Biochemist: The target is a SET domain-containing protein from Bacteroidota: MDSEHLYVGESTIPNIGMGLFTKEDIKKGTLIIEYVGEITKWEAVRYDPSNAYLYYVNDDYVINAKDRPEVIARYANDAYGLTKINGLHNNSRFVNVNGRIFIKSTRNIRAGSEILVNYGKGYWETVRENVKHETANRRREE

The starting minibinder is: MSFKFFGYSEYELLRMIPQHTEQLKVDVKKYADQNPEFAEKANQAIALYALMDSMSEEEYKENKDELIFQSLALIVEAEDLLEEVKAQ

Modelled complex:
């Protein structure tokens, strides 16, 4: 599937900006688009906390699409990473095909839908609980 | 420093922080008058992330673990205060 069947528009996730959408129905298991960017090491990019256009494979293989606005795969968002949104679920995942990273559908996706991909993010609620626990521990040790 | 990233990679946490601070900016506009304590904590979270984004890579690298924890803690506290407002 190539990029002419996709478009960038305002995300269905509130207040995160742009998202990636499909013009046509996508069957489950379709390779939708490649996540293309500069291949680099985590050490080279880890100290820029504002870069939202990274895909981490491992410490020696990070795809950086920050300066590549023509790579529209970079606009694909994750439904689960940060905010619970009722009724909003990821419909795709990243796959490695011979060293190239693609977004692949995990269910049928209707025309006009946002492509939502799992970046490997954990649930925010677990992060919240761990932060609260650590905050309490620090107060006890003062 | 005792912070261990809670089993999440640094990459995962750095993607979470900016999205939650952007949501807090929207929530401050809606709820600041209803809970000034929420607004104060939310603005502290927003300001800390802006500082992290503006500092040199060397300065960030030196302080990253504590900066990440402090950013998360401010966001969590602001979110808890926001839930008090929404429960009214």
């Amino acid at each position: 599937m190539d990029s002419e069947h996709l478009y960038v528009g305002e995300s269905t996730i509130p207040n995160i900006g742009m998202g990636l959408f499909t013009k046509e129905d996508i069957k489950k298991g379709t390779l939708i688009i490649e996540y293309v960017g500069e291949i680099t090491k985590w050490e080279a990019v880890r100290y820029d906390p504002s870069n939202a256009y990274l895909y981490y494979v491992n410490d020696d293989y990070v795809i950086n699409a920050k300066d590549r606005p023509e790579v529209i795969a970079r606009y694909a968002n994750d439904a689960y990473g940060l905010t619970k949104i009722n009724g909003l679920h990821n419909n795709s995942r990243f796959v490695n095909v011979n060293g190239r990273i693609f977004i692949k559908s995990t269910r049928n996706i209707r025309a006009g839908s946002e492509i939502l991909v799992n970046y490997g993010k954990g649930y925010w609620e677990t992060v919240r609980e761990n932060v609260k626990h650590e905050t309490a521990n620090r107060r006890r040790e003062e | 420093m005792s912070f261990k990233f809670f089993g999440y990679s640094e990459y995962e946490l750095l993607r979470m922080i900016p999205q939650h601070t952007e949501q807090l900016k929207v929530d401050v506009k809606k709820y600041a008058d209803q809970n000034p304590e929420f607004a104060e904590k939310a603005n502290q979270a927003i300001a800390l992330y802006a500082l992290m984004d503006s500092m040199s890579e060397e300065e960030y690298k030196e302080n990253k673990d504590e900066l990440i924890f402090q950013s998360l803690a401010l966001i969590v506290e602001a979110e808890d205060l926001l839930e008090e407002v929404k429960a009214q």

Structural biologist: All the structures and outcomes here are computed, not measured in experiments.

Biochemist: Which direction does predicted binding move with M16→Y?

Structural biologist: Nowhere; it stays about flat. In the binder's first helix, methionine lies against the target's W124 and V127. Tyrosine keeps W124 and exchanges V127 for Y80, apparently an even trade. The starting design remains our template, the best so far.

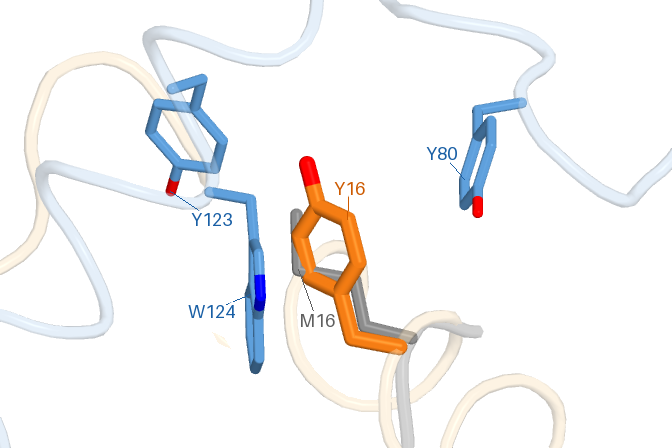
M16→Y near the target's Y80, Y123 and W124, with the old side chain gray, the new one orange and target residues blue. Each close-up shows one of several predicted models, with close polar atoms joined by dashes; only those that persist from model to model count as bonds in the text.

Biochemist: Does F6→M + M16→T cost us anything in binding?

Structural biologist: No, predicted binding holds. The binder repositions, and its loop residue 6 leaves the target's N130, V131 and E134 for W42 and T126. The shorter threonine at 16 retains only W124. With no net gain, the template stays.

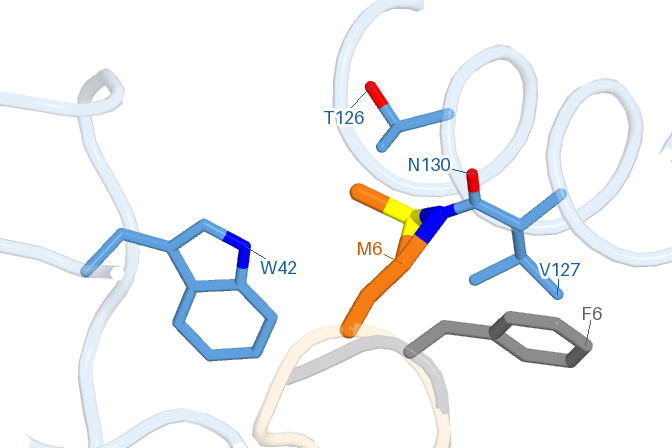
F6→M with the target's W42, T126, V127 and N130.

Biochemist: I'm worried D80→F might wreck binding. Should I be?

Structural biologist: No, the model leaves binding about the same. This third-helix aspartate forms salt bridges with the target's R128 and K132, while phenylalanine finds no lasting partner. The binder's E83 picks up R128, which may compensate. We keep the aspartate.

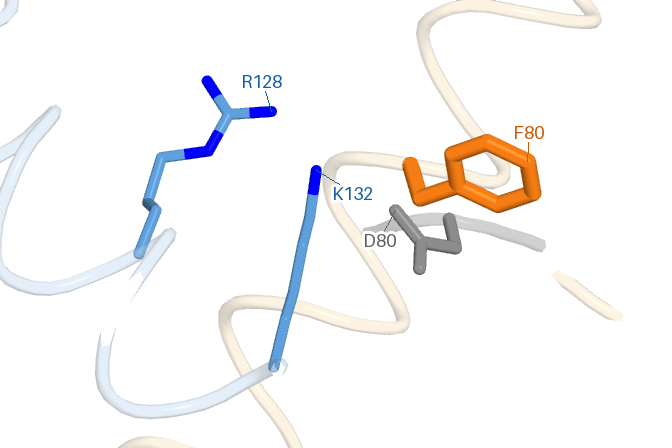
D80→F beside the target's R128 and K132.

Biochemist: Which way does binding go with E10→W + E12→D?

Structural biologist: It is predicted to stay level, so neither is kept. In the first helix, E10 only grazes the target's W42 and R46, and E12 has no regular partner. After the binder shifts, tryptophan engages nothing and aspartate just brushes the target's I16, although the binder's M16 and H20 reach the target's Y80.

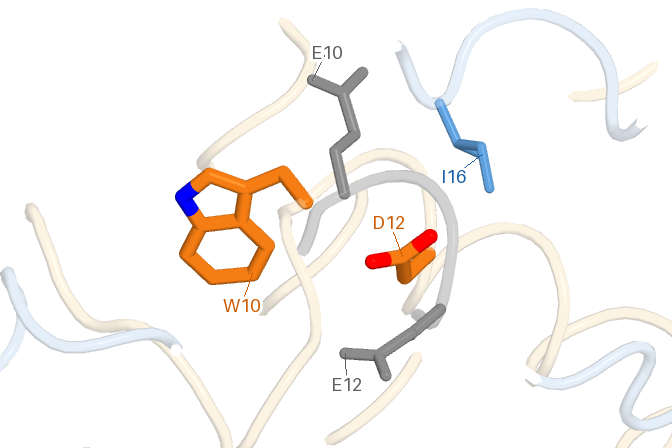
E10→W + E12→D, with the target's I16.

Biochemist: Do we pay for R15→F + K61→E in binding?

Structural biologist: No, computed binding holds, and so does the template. The first-helix arginine skims the target's Y119, whereas phenylalanine, in a shifted arrangement, finds hydrophobic company in L82 and I85. Position 61, in the third helix, stays off the target with either charge.

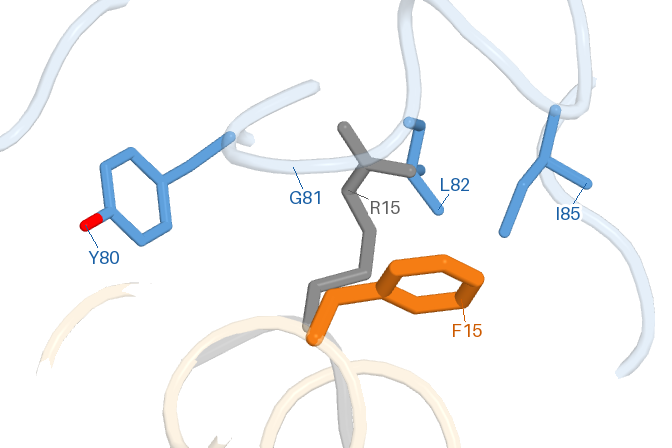
R15→F near the target's Y80, G81, L82 and I85.

Biochemist: Should I worry about E12→Q?

Structural biologist: No, it seems to leave predicted binding alone. Removing the charge takes this residue from no persistent contact to a light touch on the target's Y119 and Y123. The binder also moves, and its M16 loses the target's V127. We don't adopt it.

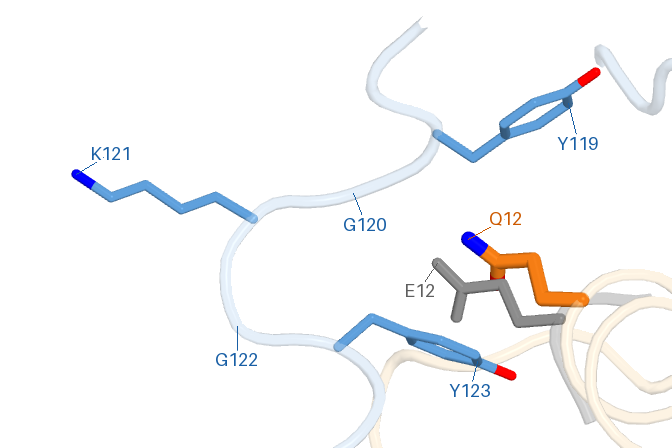
E12→Q beside the target's stretch from Y119 to Y123.

Biochemist: Where does R15→Y + A73→V take binding?

Structural biologist: Nowhere much, in the model. With the binder reseated, tyrosine rests against the target's D78 instead of skimming Y119. In the third helix, alanine hardly reaches the target's V131 and T135, while the bulkier valine sits against V131. The extra packing earns neither mutation a place.

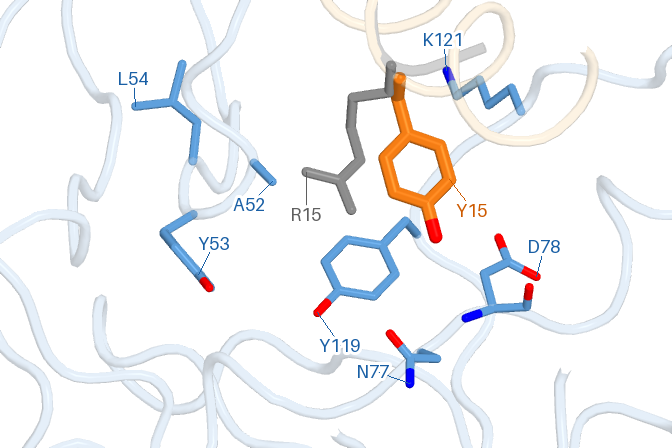
R15→Y among target residues including L54, D78, Y119 and K121.

Biochemist: Does L14→V + F69→N cost us anything?

Structural biologist: Yes, predicted binding is plainly worse, and the model cannot place this mutant reliably. L14, in the first helix, has no stable partner in the template, but F69, in the third, covers the target's E134, T135 and R138. I suspect that losing its broad ring hurts, though the pair prevents a firm assignment. Both are dropped.

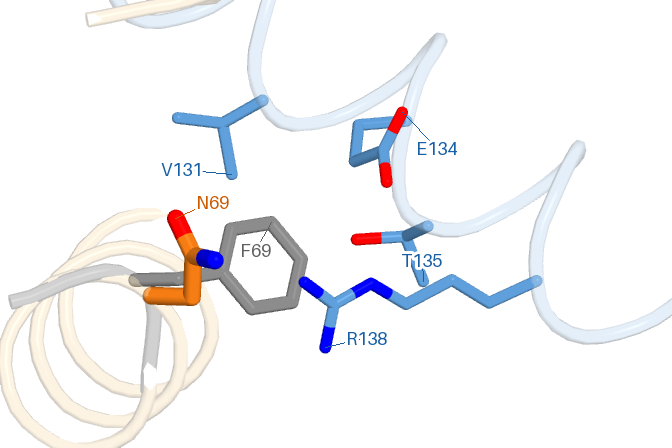
F69→N laid onto the template's pose, with the target's V131, E134, T135 and R138.

Biochemist: Is A73→N a reason to worry?

Structural biologist: No, binding is expected to stay much the same. Asparagine reaches farther than alanine, meeting the target's V131 and hydrogen-bonding to T135. That bond may only repay the cost of taking the amide out of water. Alanine stays.

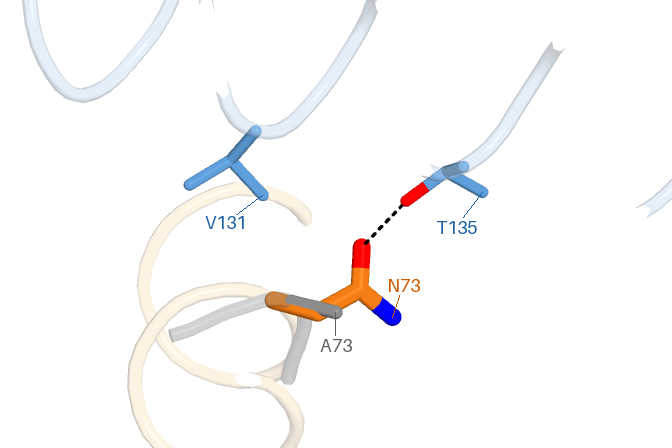
A73→N with the target's V131 and T135.

Biochemist: Which direction does binding move with E10→L + Y60→F?

Structural biologist: Neither way, by prediction. As the binder shifts, position 10 exchanges a faint contact with the target's W42 and R46 for an equally faint one with P49. Neither ring at 60, in the third helix, engages the target consistently. The template is unchanged.

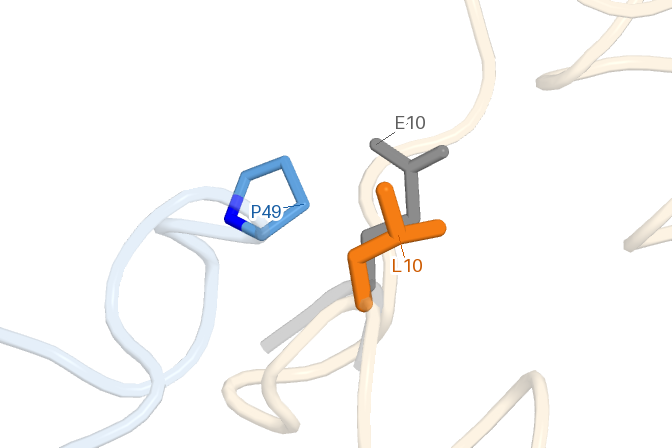
E10→L near the target's P49.

Biochemist: Does Q23→M + K64→L cost us any binding?

Structural biologist: No, it brings a large predicted gain and becomes the template. In the first helix, an unengaged glutamine becomes a methionine lying on the target's Y80 and G81. In the third, a lysine that grazes the target's R46 and Y47 becomes a leucine nestled against Y47.

The binder also resettles: its E10 hydrogen-bonds to the target's W42, its L14 meets that same ring, and its E12 bonds to the backbone of the target's K121. Hydrophobic anchors on both helices plausibly favor this seating, but I can't divide the credit.

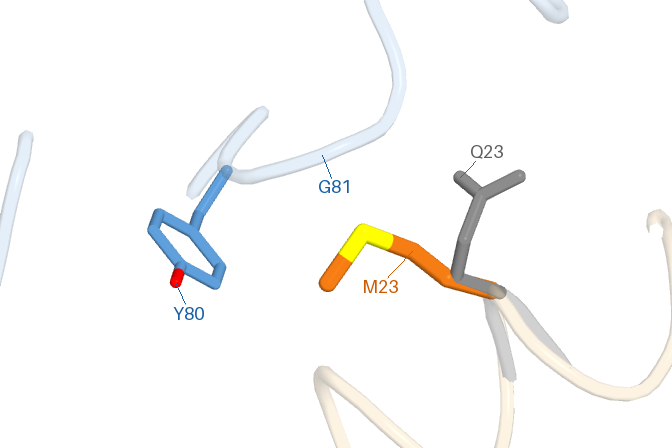
Q23→M with the target's Y80 and G81.

Biochemist: I'm worried L14→F might wreck binding. Should I be?

Structural biologist: Yes, binding is predicted to worsen greatly, so leucine stays. It now fits against the target's W42, whereas phenylalanine meets P49 instead. Farther along the helix, the binder's H20 loses its hydrogen bond to the target's Y80, and its Q19 lets go of Y80 and switches from D78's side chain to its backbone. The larger ring seems to unsettle the helix's fit.

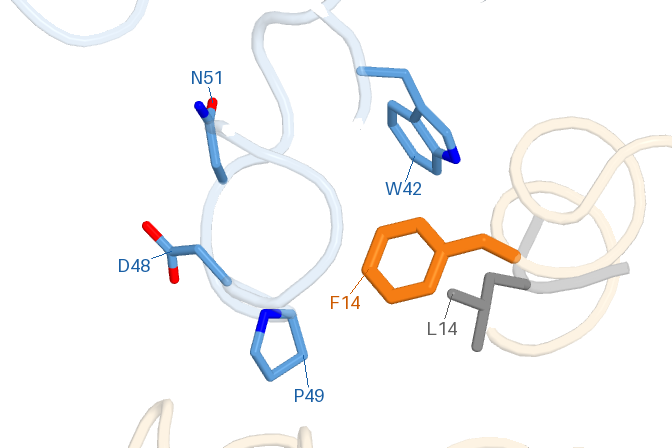
L14→F with the target's W42, D48, P49 and N51.

Biochemist: Which way does S9→P + D53→S move binding?

Structural biologist: Plainly upward in the prediction, and both enter the template. Proline, just before the first helix, lies against the target's Y56 as serine does. Position 53, in the second helix, only brushes the target's P49 either way. The binder's R15 gains the target's G120, while its Y11 loses a hydrogen bond to the backbone of the target's L54. These contacts explain little; proline might stiffen the helix entrance.

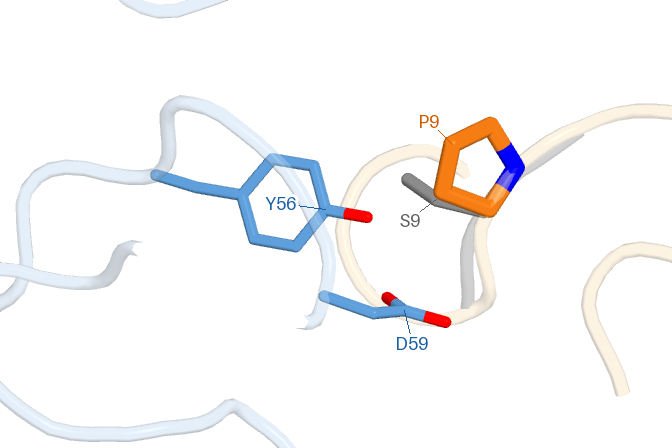
S9→P near the target's Y56 and D59.

Biochemist: Do we lose anything with K61→Y + L64→Q?

Structural biologist: Yes, a great deal of predicted binding, so we reject the pair. K61 and L64 both now lean on the target's Y47, and neither replacement holds on. The binder moves, its Y8 losing the target's G122 and Y123, and its P9 losing Y56. Its E12 gains a hydrogen bond to Y123, apparently too little to replace the grip on Y47.

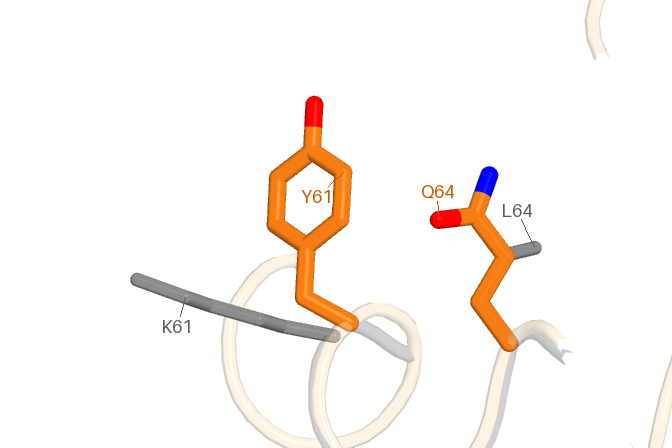
K61→Y + L64→Q, with no target residue close enough to be drawn.

Biochemist: Should H20→Q + Y60→I worry me?

Structural biologist: Yes, modelled binding falls steeply, and the template stands. The first-helix histidine touches the target's Y80 and W124 and hydrogen-bonds to Y80; glutamine keeps only W124. Isoleucine at 60 preserves tyrosine's contacts with the target's Y47 and P49, which makes the histidine my suspect, without isolating it. Despite new contacts elsewhere, the binder's P9 and E12 also lose partners.

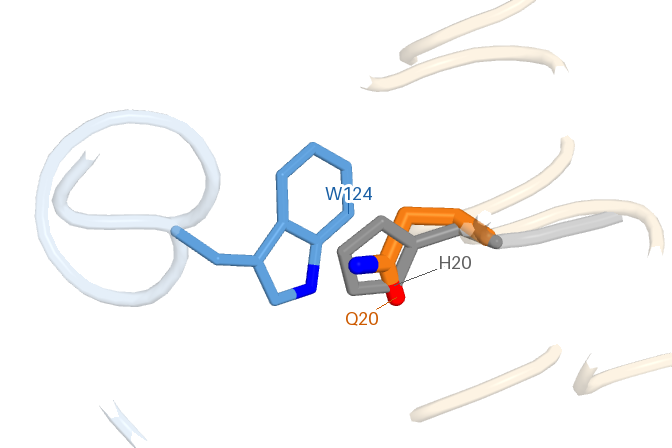
H20→Q beside the target's W124.

Biochemist: Which direction does binding take with M23→Q + L64→K?

Structural biologist: Sharply downward, as computed. This undoes the earlier pair, supporting its value, so methionine and leucine stay. Position 23 trades the target's G81 and I85 for L82. Lysine still reaches the target's Y47 but brings a positive charge near R46, a likely repulsion. The binder's E10 also loses its hydrogen bond to the target's W42.

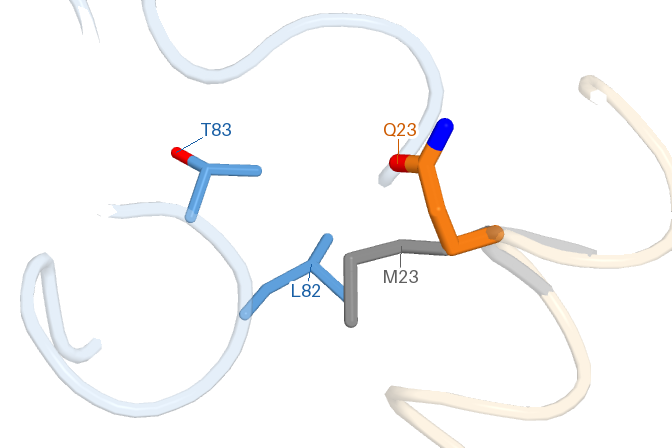
M23→Q near the target's L82 and T83.

Biochemist: Does Y60→F + D80→Q cost us binding?

Structural biologist: Yes, the predicted loss is large, and neither is kept. Phenylalanine retains the target's Y47 but not P49. Neutral glutamine touches the target's K132 but gives up aspartate's salt bridges to it and R128. Earlier mutants tolerate both Y60→F and the loss of D80, so these residues may matter more in the present seating, where Y60 engages the target. Either mutation could be responsible.

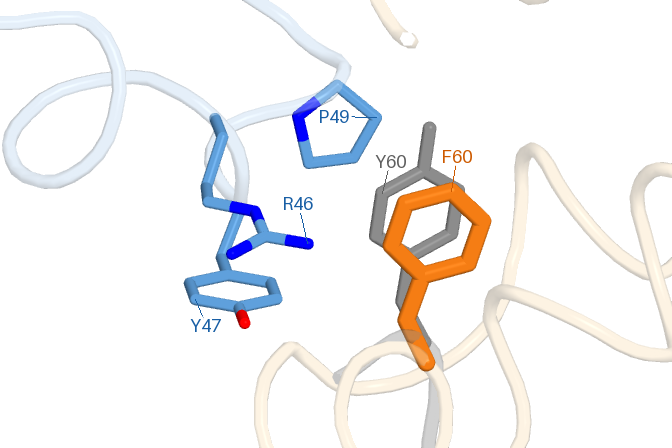
Y60→F with the target's R46, Y47 and P49.

Biochemist: Could E10→V + R15→N wreck binding?

Structural biologist: Yes, predicted binding is far worse, with no trustworthy placement of the binder. In the template, which we keep, E10 hydrogen-bonds to the target's W42 and forms a salt bridge with R46, while R15 lies along Y119 and G120. Valine can supply neither polar interaction, and asparagine lacks arginine's reach. Earlier changes here probably pass because both residues are then only loosely engaged.

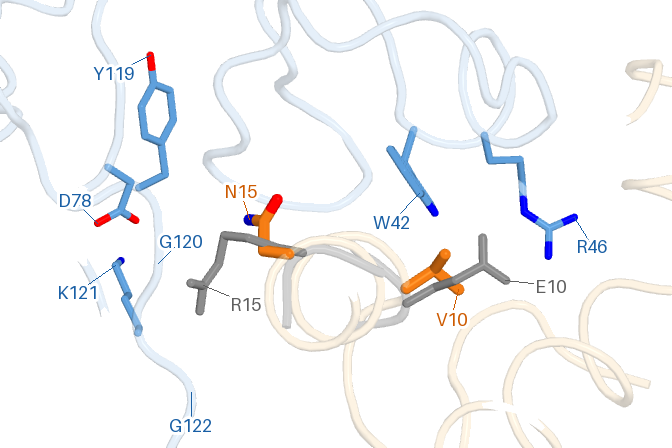
E10→V + R15→N laid onto the template's pose, with target residues including W42, R46, Y119 and G120.

Biochemist: Which direction does binding move with F5→K?

Structural biologist: Upward, a plain predicted gain, so it joins the template. Phenylalanine in the binder's opening loop scarcely meets the target's N130. Lysine instead sits near the target's R46, positive beside positive, so the contacts don't account for the improvement.

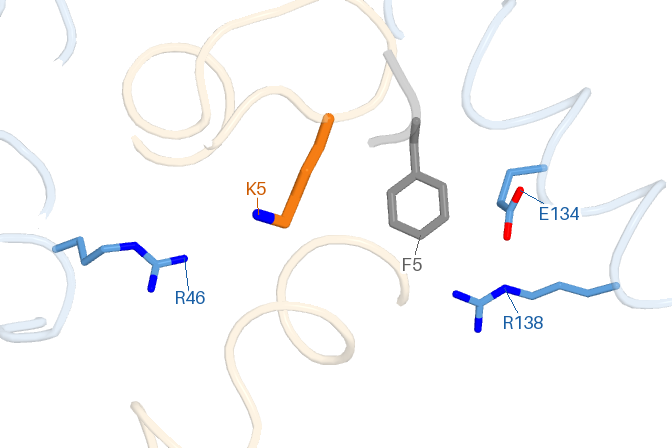
F5→K with the target's R46, E134 and R138.

Biochemist: Which design is best overall?

Structural biologist: That last one, carrying F5→K + S9→P + Q23→M + D53→S + K64→L. It has a confidently modelled interface and is predicted to bind far better than the start: MSFKKFGYPEYELLRMIPQHTEMLKVDVKKYADQNPEFAEKANQAIALYALMSSMSEEEYKENLDELIFQSLALIVEAEDLLEEVKAQ

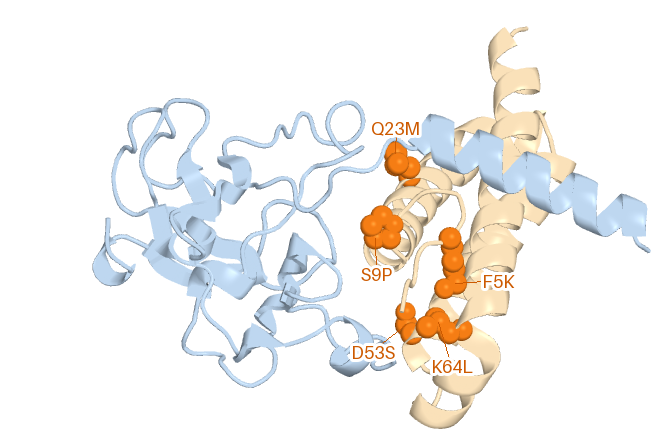
The whole final complex, with the target pale blue, the binder pale orange and side chains that differ from the start as orange spheres.

Biochemist: What does this target want from a binder?

Structural biologist: The predictions favor a hydrophobic face along the target's helix from W124 to R138, supplied by the binder's F6, Y8, M16, F69, L72, I75 and V76. Beside it, the acidic E66, E79 and D80 pair with the target's R138, R128 and K132. Several of these positions are never varied, so their support is structural only.

The largest predicted gain comes with hydrophobic side chains at binder positions 23 and 64, against the target's Y80 and G81 and its Y47. That seating appears to favor binder leucine at 14 and glutamate at 10 by the target's W42, histidine at 20 by Y80, arginine at 15 by Y119, and tyrosine at 60 and lysine at 61 by Y47. Proline at 9, serine at 53 and lysine at 5 accompany further gains, for less clear reasons.

The predictions argue against phenylalanine at 14 and, on evidence from paired mutations, against polar replacements at 23, 64 or 69, losing the histidine at 20, or removing the charges at 10, 15 and 80 in this seating. Nor do they reward every added contact, and a position that is tolerant in one seating can become sensitive in another.